Researcher: The target is L-rhamnose mutarotase from Eubacteriales: MKRTGIYFEVRENKREAYIQAHENIWPEMREVLNEAGIRNYSIWNLGRKLFAYYETDDEERMQAVLDSSKVYADWRERMEEFVYIEETAGRKEWPMELVFFNQGEEKEVL

The starting minibinder, of 92 residues, is: GRRRRSGLSPEEDKEERLEKARERRERRQARVARARERANAMFQKAEDEFEEGSDEWNTYMNMASTLMANADKLEKEDNEDYKKAEAAILAS

Backbone model:
């Protein structure tokens, strides 16, 4: 299990459009995420800051599925209108370091 | 003449749309190149780390071959998309 965090930023005046785009995410894009083995994918927002989190068991397969998907390429292209992401020489996404993780467990109450 | 955006002439608007289509093509070509680079890395990993014919070797060879085939398909679709977009812009 690999856990990944990514920091990136929403473009000026694009926050609401970005949120709406995810509320109306393409069903085909959900299928790509499932095929890639991306689990527990969430995106968090504070002002212009965005924090993505996801989990995978096979990062090589994940990247292979994403890099060869037309749906994913189309989705990334759509997202460039709303966010600063890596599509040119300048890098706009930043990997974050996982500092702490606690696997929660249910405890039986007697 | 028809003005669409911020006072651009029809000829200027058409050229702006052609430039955007070329930029999109370049971004799509970069994604295909990245997919091929990843496939080649998988081929190399199979050769470097596993005995030919082993289960692990076959797994990586099959993943790499599939990724390369998918990259080829993506490239073909991207080229068709570009040709259609260019033709539509030139005909407008």
């Amino acid at each position: 299990m690999k856990r990944t965090g990514i920091y990136f930023e929403v473009r000026e005046n694009k926050r609401e459009a970005y949120i709406q785009a995810h509320e109306n995410i393409w069903p085909e894009m959900r299928e790509v995420l499932n095929e890639a083995g991306i689990r527990n994918y969430s995106i968090w927002n504070l002002g212009r800051k965005l924090f993505a989190y996801y989990e995978t068991d096979d990062e090589e397969r994940m990247q292979a599925v994403l890099d060869s998907s037309k749906v994913y390429a189309d989705w990334r292209e759509r997202m460039e209108e709303f966010v600063y992401i890596e599509e040119t020489a300048g890098r706009k996404e930043w990997p974050m370091e996982l500092v702490f993780f606690n696997q929660g467990e249910e405890k039986e109450v007697l | 003449g028809r003005r669409r955006r911020s006072g651009l002439s029809p000829e200027e608007d058409k050229e702006e749309r052609l430039e955007k289509a070329r930029e999109r093509r370049e971004r799509r070509q970069a994604r295909v190149a990245r997919a091929r680079e990843r496939a080649n890395a998988m081929f190399q990993k199979a050769e470097d780390e596993f005995e030919e014919g082993s289960d692990e070797w076959n797994t990586y060879m099959n993943m790499a071959s599939t990724l390369m085939a998918n990259a080829d398909k993506l490239e073909k679709e991207d080229n068709e998309d570009y040709k259609k977009a260019e033709a539509a812009i030139l005909a407008s």

Where do they meet?

Modeller: Two binder helices lie against a mostly helical, acidic stretch of the target. On helix 1, R24 and R28 form salt bridges with target D74 and E77, R38 with target D67, and K45 with target E60. On helix 2, L67 rests on target A64, while L74, E77 and D81 surround target K70. All structures and binding changes here are computed predictions, not experimental observations.

Researcher: How does the first trial, M42E with E77Y, fare?

Modeller: It ranks far lower than the reference, meaning the best design so far, here the start. Binder M42 lies against target E60, so a glutamate may be repelled, while binder E77 gives up its negative charge beside target K70. The variant has no reliable placement to confirm either effect.

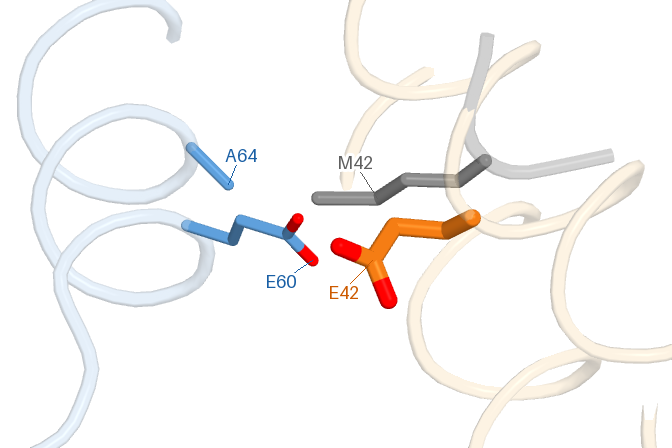
M42E near target E60 and A64, with the old side chain gray, the new one orange and target residues blue. Each close-up shows one of several predicted models, with close polar atoms joined by dashes; the text goes by what most predictions agree on, which may be fewer bonds.

Researcher: What about R27F with A35N?

Modeller: The calculation strongly disfavors them and settles on no clear complex. In the reference, binder R27 grazes target E77 and A35 sits against target D67. Lost charge or crowding could be responsible.

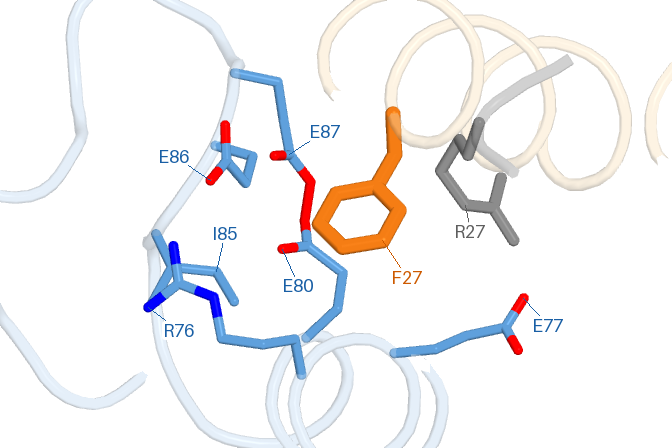
R27F near target E77, E80 and E86.

Researcher: And R28K with A71D?

Modeller: That ranks lower. Binder K28 keeps the salt bridge to target E77 but loses arginine's contacts with target A73 and D74. Binder D71 gains a hydrogen bond to target S68, apparently too little compensation, though either mutation could carry the cost.

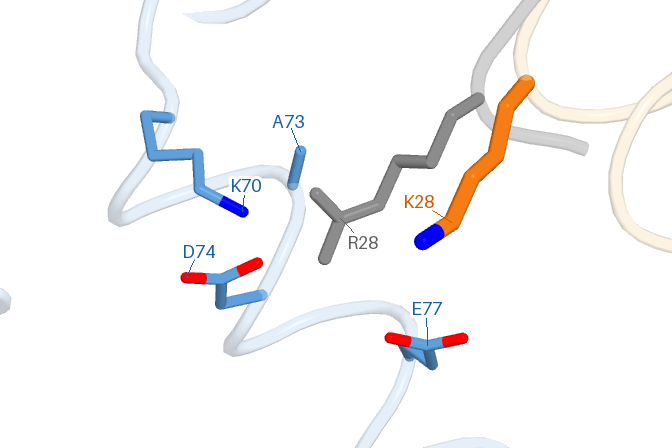
R28K near target A73, D74 and E77.

Researcher: What do A35P and R38I do?

Modeller: They rank far worse, with no dependable pose. Isoleucine cannot reproduce binder R38's salt bridge to target D67 or its hydrogen bond to target Q63, and proline may distort helix 1 where it meets the target.

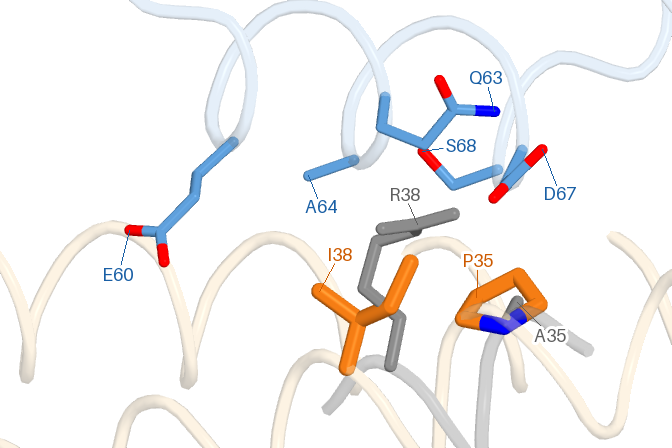
R38I and A35P near target Q63, A64 and D67.

Researcher: How about R28K with E77Q?

Modeller: The pair is predicted to be very harmful. It shortens the binder side chain reaching target D74 and neutralizes the one beside target K70. Weaker attraction is plausible, but the new contacts are uncertain.

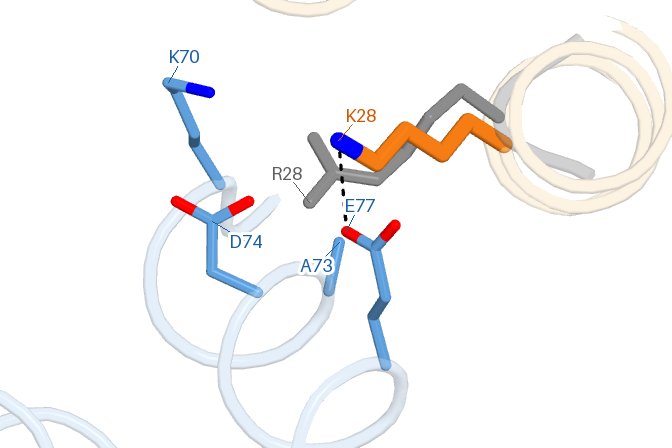
R28K beside target K70, D74 and E77.

Researcher: What happens with R34Q and N62D?

Modeller: This design ranks higher and becomes the reference. Binder residue 34 only brushes target D67 before and after, and residue 62 has no lasting contact. Elsewhere, binder M63 now meets target R61, and R31 is no longer close to the like charge of target R76. The mutated residues' own contacts don't explain the gain.

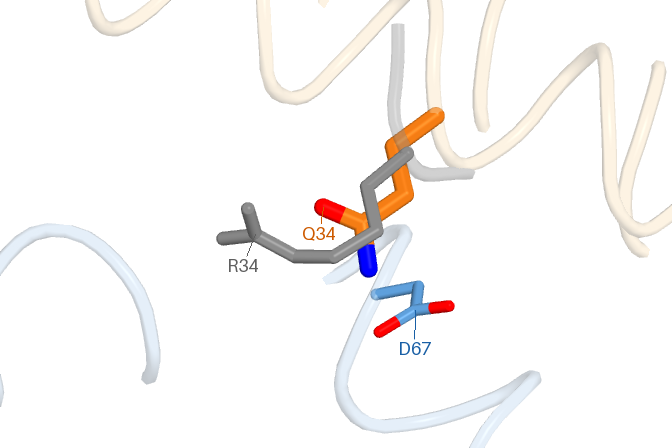
R34Q beside target D67.

Researcher: And R24Y with R27Y?

Modeller: They rank far lower. In the reference, both binder arginines form salt bridges with target E77, and R24 also with target D74. Neutral tyrosines cannot do that, which may be why no convincing complex emerges.

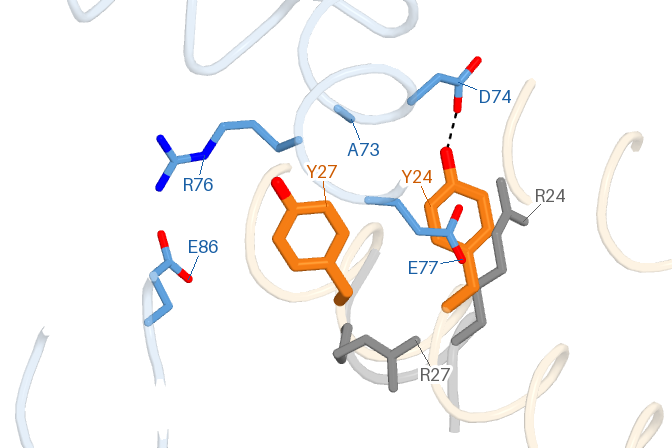
R24Y and R27Y near target D74 and E77.

Researcher: How do R38K and L74K compare?

Modeller: They are strongly disfavored, and the binder's position is unresolved. Lysine keeps R38's charge but may reach target D67 less well. At binder position 74, it replaces a leucine lying on target S68 and K70, possibly bringing like charges together.

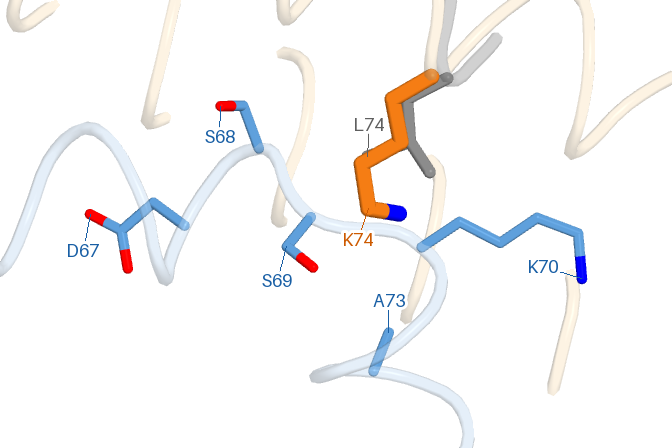
L74K near target S68 and K70.

Researcher: What about R31Y with A35L?

Modeller: That ranks far worse, without a trustworthy pose. Binder R31 hydrogen-bonds to the backbone of target L66 and leans on target A73, while A35 fits against target D67. Bulkier replacements may not fit this close approach.

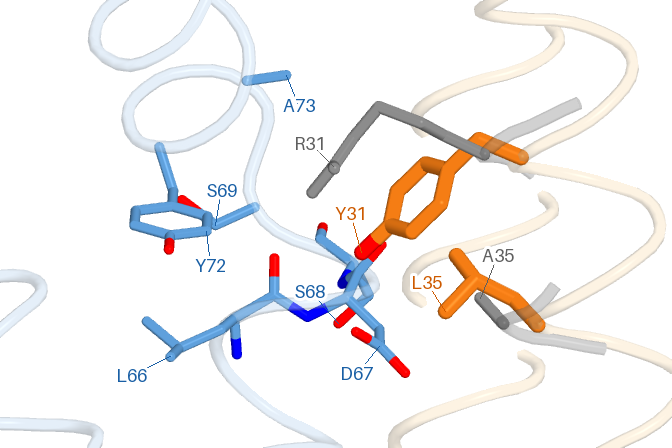
R31Y and A35L, overlaid on the reference pose, near target L66, D67 and A73.

Researcher: And R31F with E77N?

Modeller: These are predicted to be very harmful. Phenylalanine's side chain cannot hydrogen-bond to the backbone of target L66, and asparagine removes a negative charge beside target K70. With no firm structure, both explanations remain inferences.

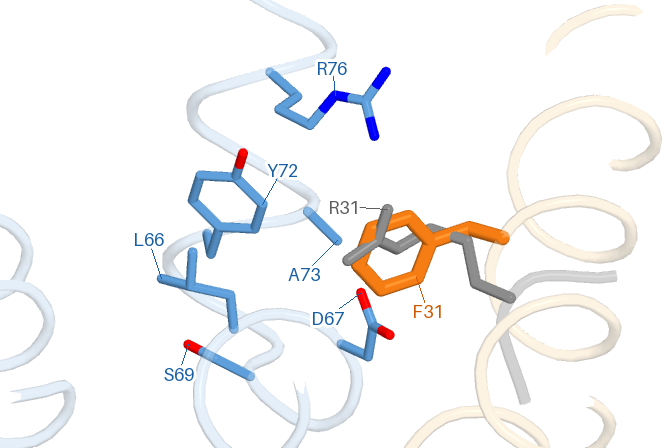
R31F near target L66 and A73.

Researcher: What if R31Y comes with N79K?

Modeller: The design ranks far lower and cannot be placed reliably. Binder N79 has no steady target contact, so suspicion falls on losing R31, although the trial does not isolate it.

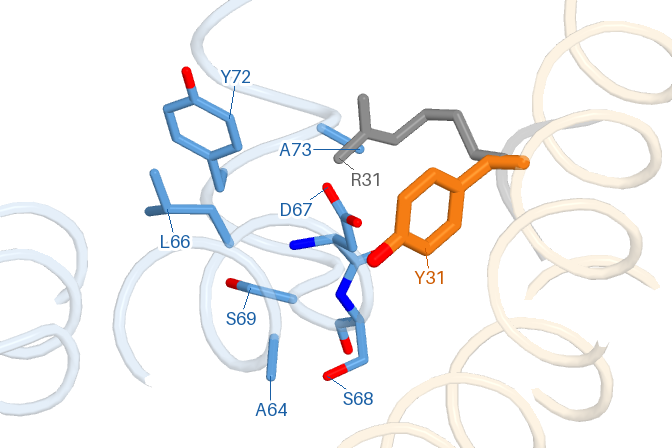
R31Y, overlaid on the reference pose, near target L66 and A73.

Researcher: How does R28E with R31K do?

Modeller: The calculation strongly disfavors it, leaving the pose uncertain. Binder residue 28 turns negative where it faces target D74 and E77, probably causing repulsion. Lysine at 31 stays positive but lacks arginine's broad hydrogen-bonding group.

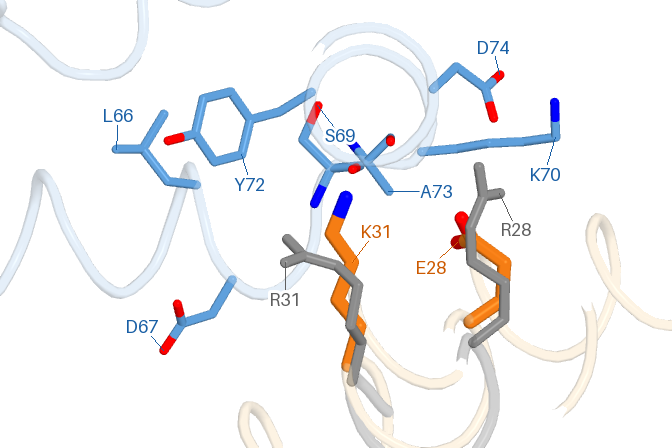
R28E and R31K, overlaid on the reference pose, near target L66, A73 and D74.

Researcher: And R28N with Q34R?

Modeller: This ranks better and is the new reference. The restored binder R34 now forms a salt bridge with target D67. N28 merely grazes target A73, giving up the bridges to target D74 and E77, so those are dispensable here. Binder R24 also loses its bridge to target E77, and R31 its bond to target L66. The new bridge may compensate, but the contacts explain the gain only partly.

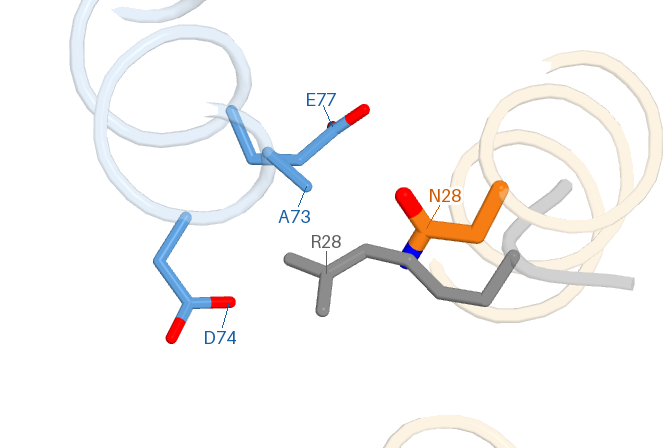
R28N near target A73, D74 and E77.

Researcher: What comes of R31M with A71V?

Modeller: They rank far worse, with no clear placement. Binder R31 now pairs with target E77, a salt bridge methionine cannot make. Valine, a poorer helix former than alanine, may also sit badly beside target S68.

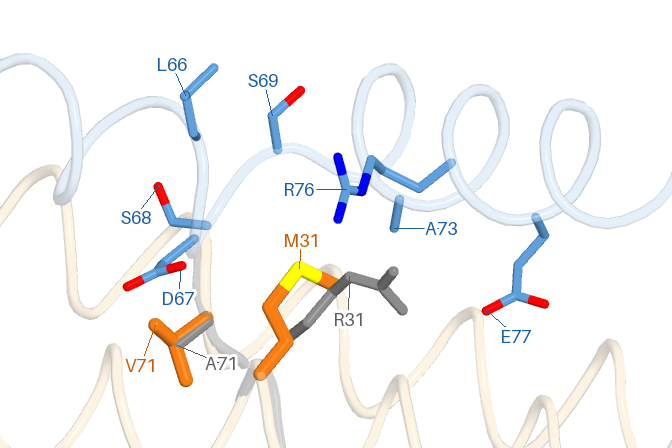
R31M and A71V, overlaid on the reference pose, near target S68, A73 and E77.

Researcher: How about L8K with D78F?

Modeller: The pair is predicted to be helpful, and both carry forward. Binder D78 hardly reaches target K70, whereas F78 packs against target K70 and A73. The ring plausibly suits lysine's hydrocarbon stem and alanine's methyl group. Binder residue 8, in a loop, makes no lasting contact either way, though it could still contribute.

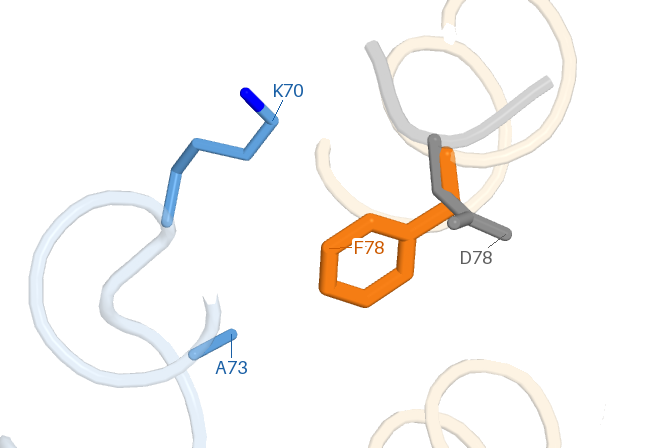
D78F beside target K70 and A73.

Researcher: And R24K with E77I?

Modeller: They are predicted to be harmless, ranking about level, so the reference stays. Binder K24 still lies on target E77 but loses the bridge to target D74. I77 keeps the packing on target K70, suggesting that contact needs no charge. Binder Y60 gains a hydrogen bond to target E60, perhaps offsetting the loss.

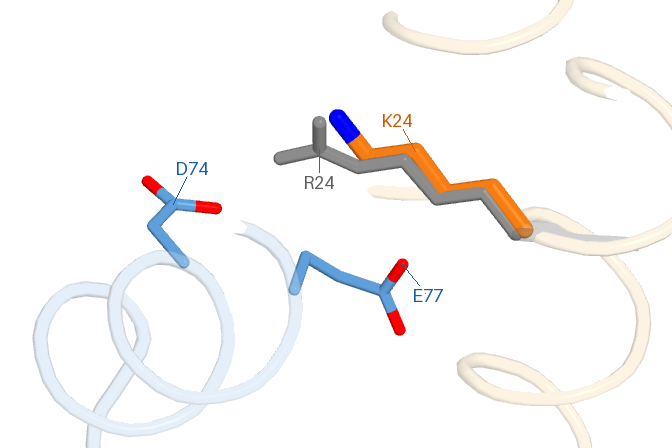
R24K beside target D74 and E77.

Researcher: What do R27G and L74R give?

Modeller: A far lower rank and no credible pose. Glycine removes binder R27's bridge to target E77 and its packing on target E80 and E86, and may loosen the helix. Arginine at 74 could be repelled by target K70.

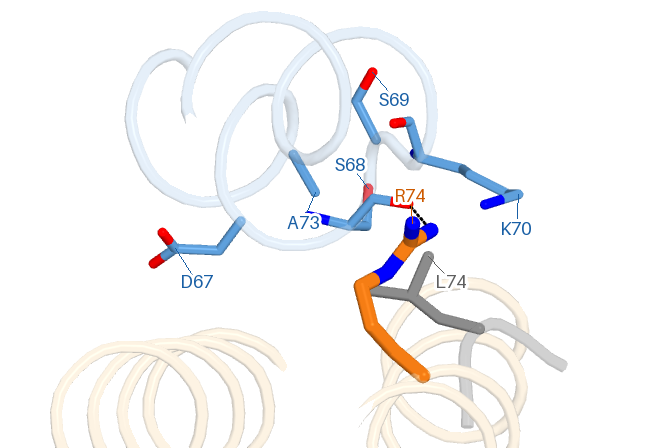
L74R near target S68 and K70.

Researcher: What about M42Y with T59K?

Modeller: The calculation favors this design, which becomes the reference. Binder M42 only skims target E60 and A64, but Y42 packs against target E60 and hydrogen-bonds to its backbone. Binder Y60 also gains packing and a hydrogen bond there. Residue 59 has no steady target contact, so tyrosine's ring and hydroxyl seem the likelier cause, though untested alone.

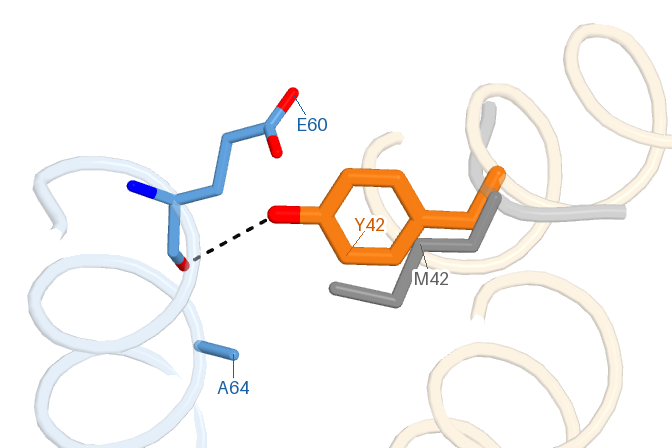
M42Y beside target E60 and A64.

Researcher: And R24Y with R31K?

Modeller: They rank far lower. Binder Y24 still rests on target E77 but lacks the bridge to target D74. K31 loses the bridge to target E77 and makes only glancing contacts, suggesting that charge alone does not replace arginine. Binder Y42 and Y60 also lose their hydrogen bonds to target E60.

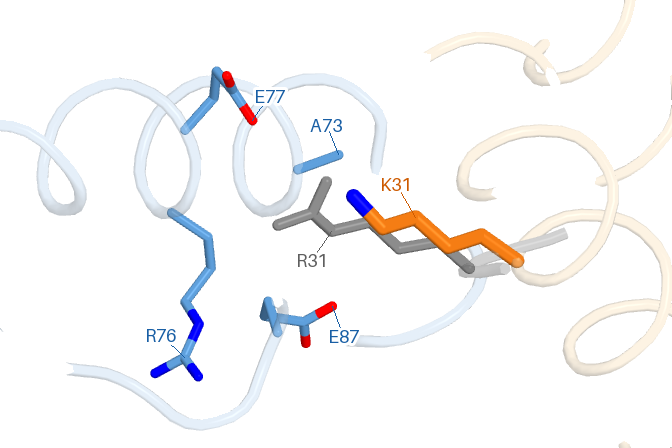
R31K near target A73, E77 and E87.

Researcher: Which design is best overall?

Modeller: The one carrying L8K, R28N, M42Y, T59K, N62D and D78F, with residue 34 back to arginine. It ranks far higher than the start, and its predicted interface is confident.

Its sequence is: GRRRRSGKSPEEDKEERLEKARERRERNQARVARARERANAYFQKAEDEFEEGSDEWNKYMDMASTLMANADKLEKEFNEDYKKAEAAILAS

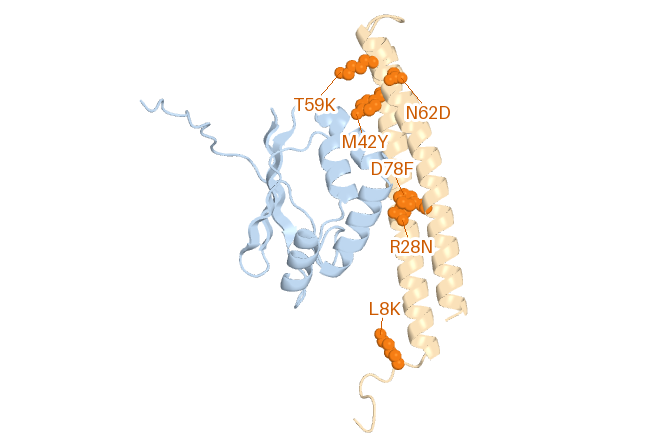
The final complex, with the target pale blue, the binder pale orange and side chains that differ from the start as orange spheres.

Researcher: What does this target want from a binder?

Modeller: The predictions favor arginines along helix 1, facing the target's acids: R24 at target D74, R27 and R31 at target E77, and R38 at target D67, with a small A35 between them. They also favor tyrosines at binder positions 42 and 60, packing and hydrogen-bonding at target E60. Helix 2 supplies nonpolar contact, with L67 on target A64, L74 on target S68 and K70, and F78 on target K70 and A73. Binder D81 adds a salt bridge to target K70.

Binder position 28 can do without arginine, and K24 with I77 is tolerated, although other replacements at those positions occur in lower-ranking pairs. The calculation disfavors every design that replaces R27, R31 or R38, even with lysine at 31 or 38, and those that enlarge A35 or put a positive charge at 74. Because the mutations come in pairs, these are patterns to avoid, and each one's individual cost remains an inference.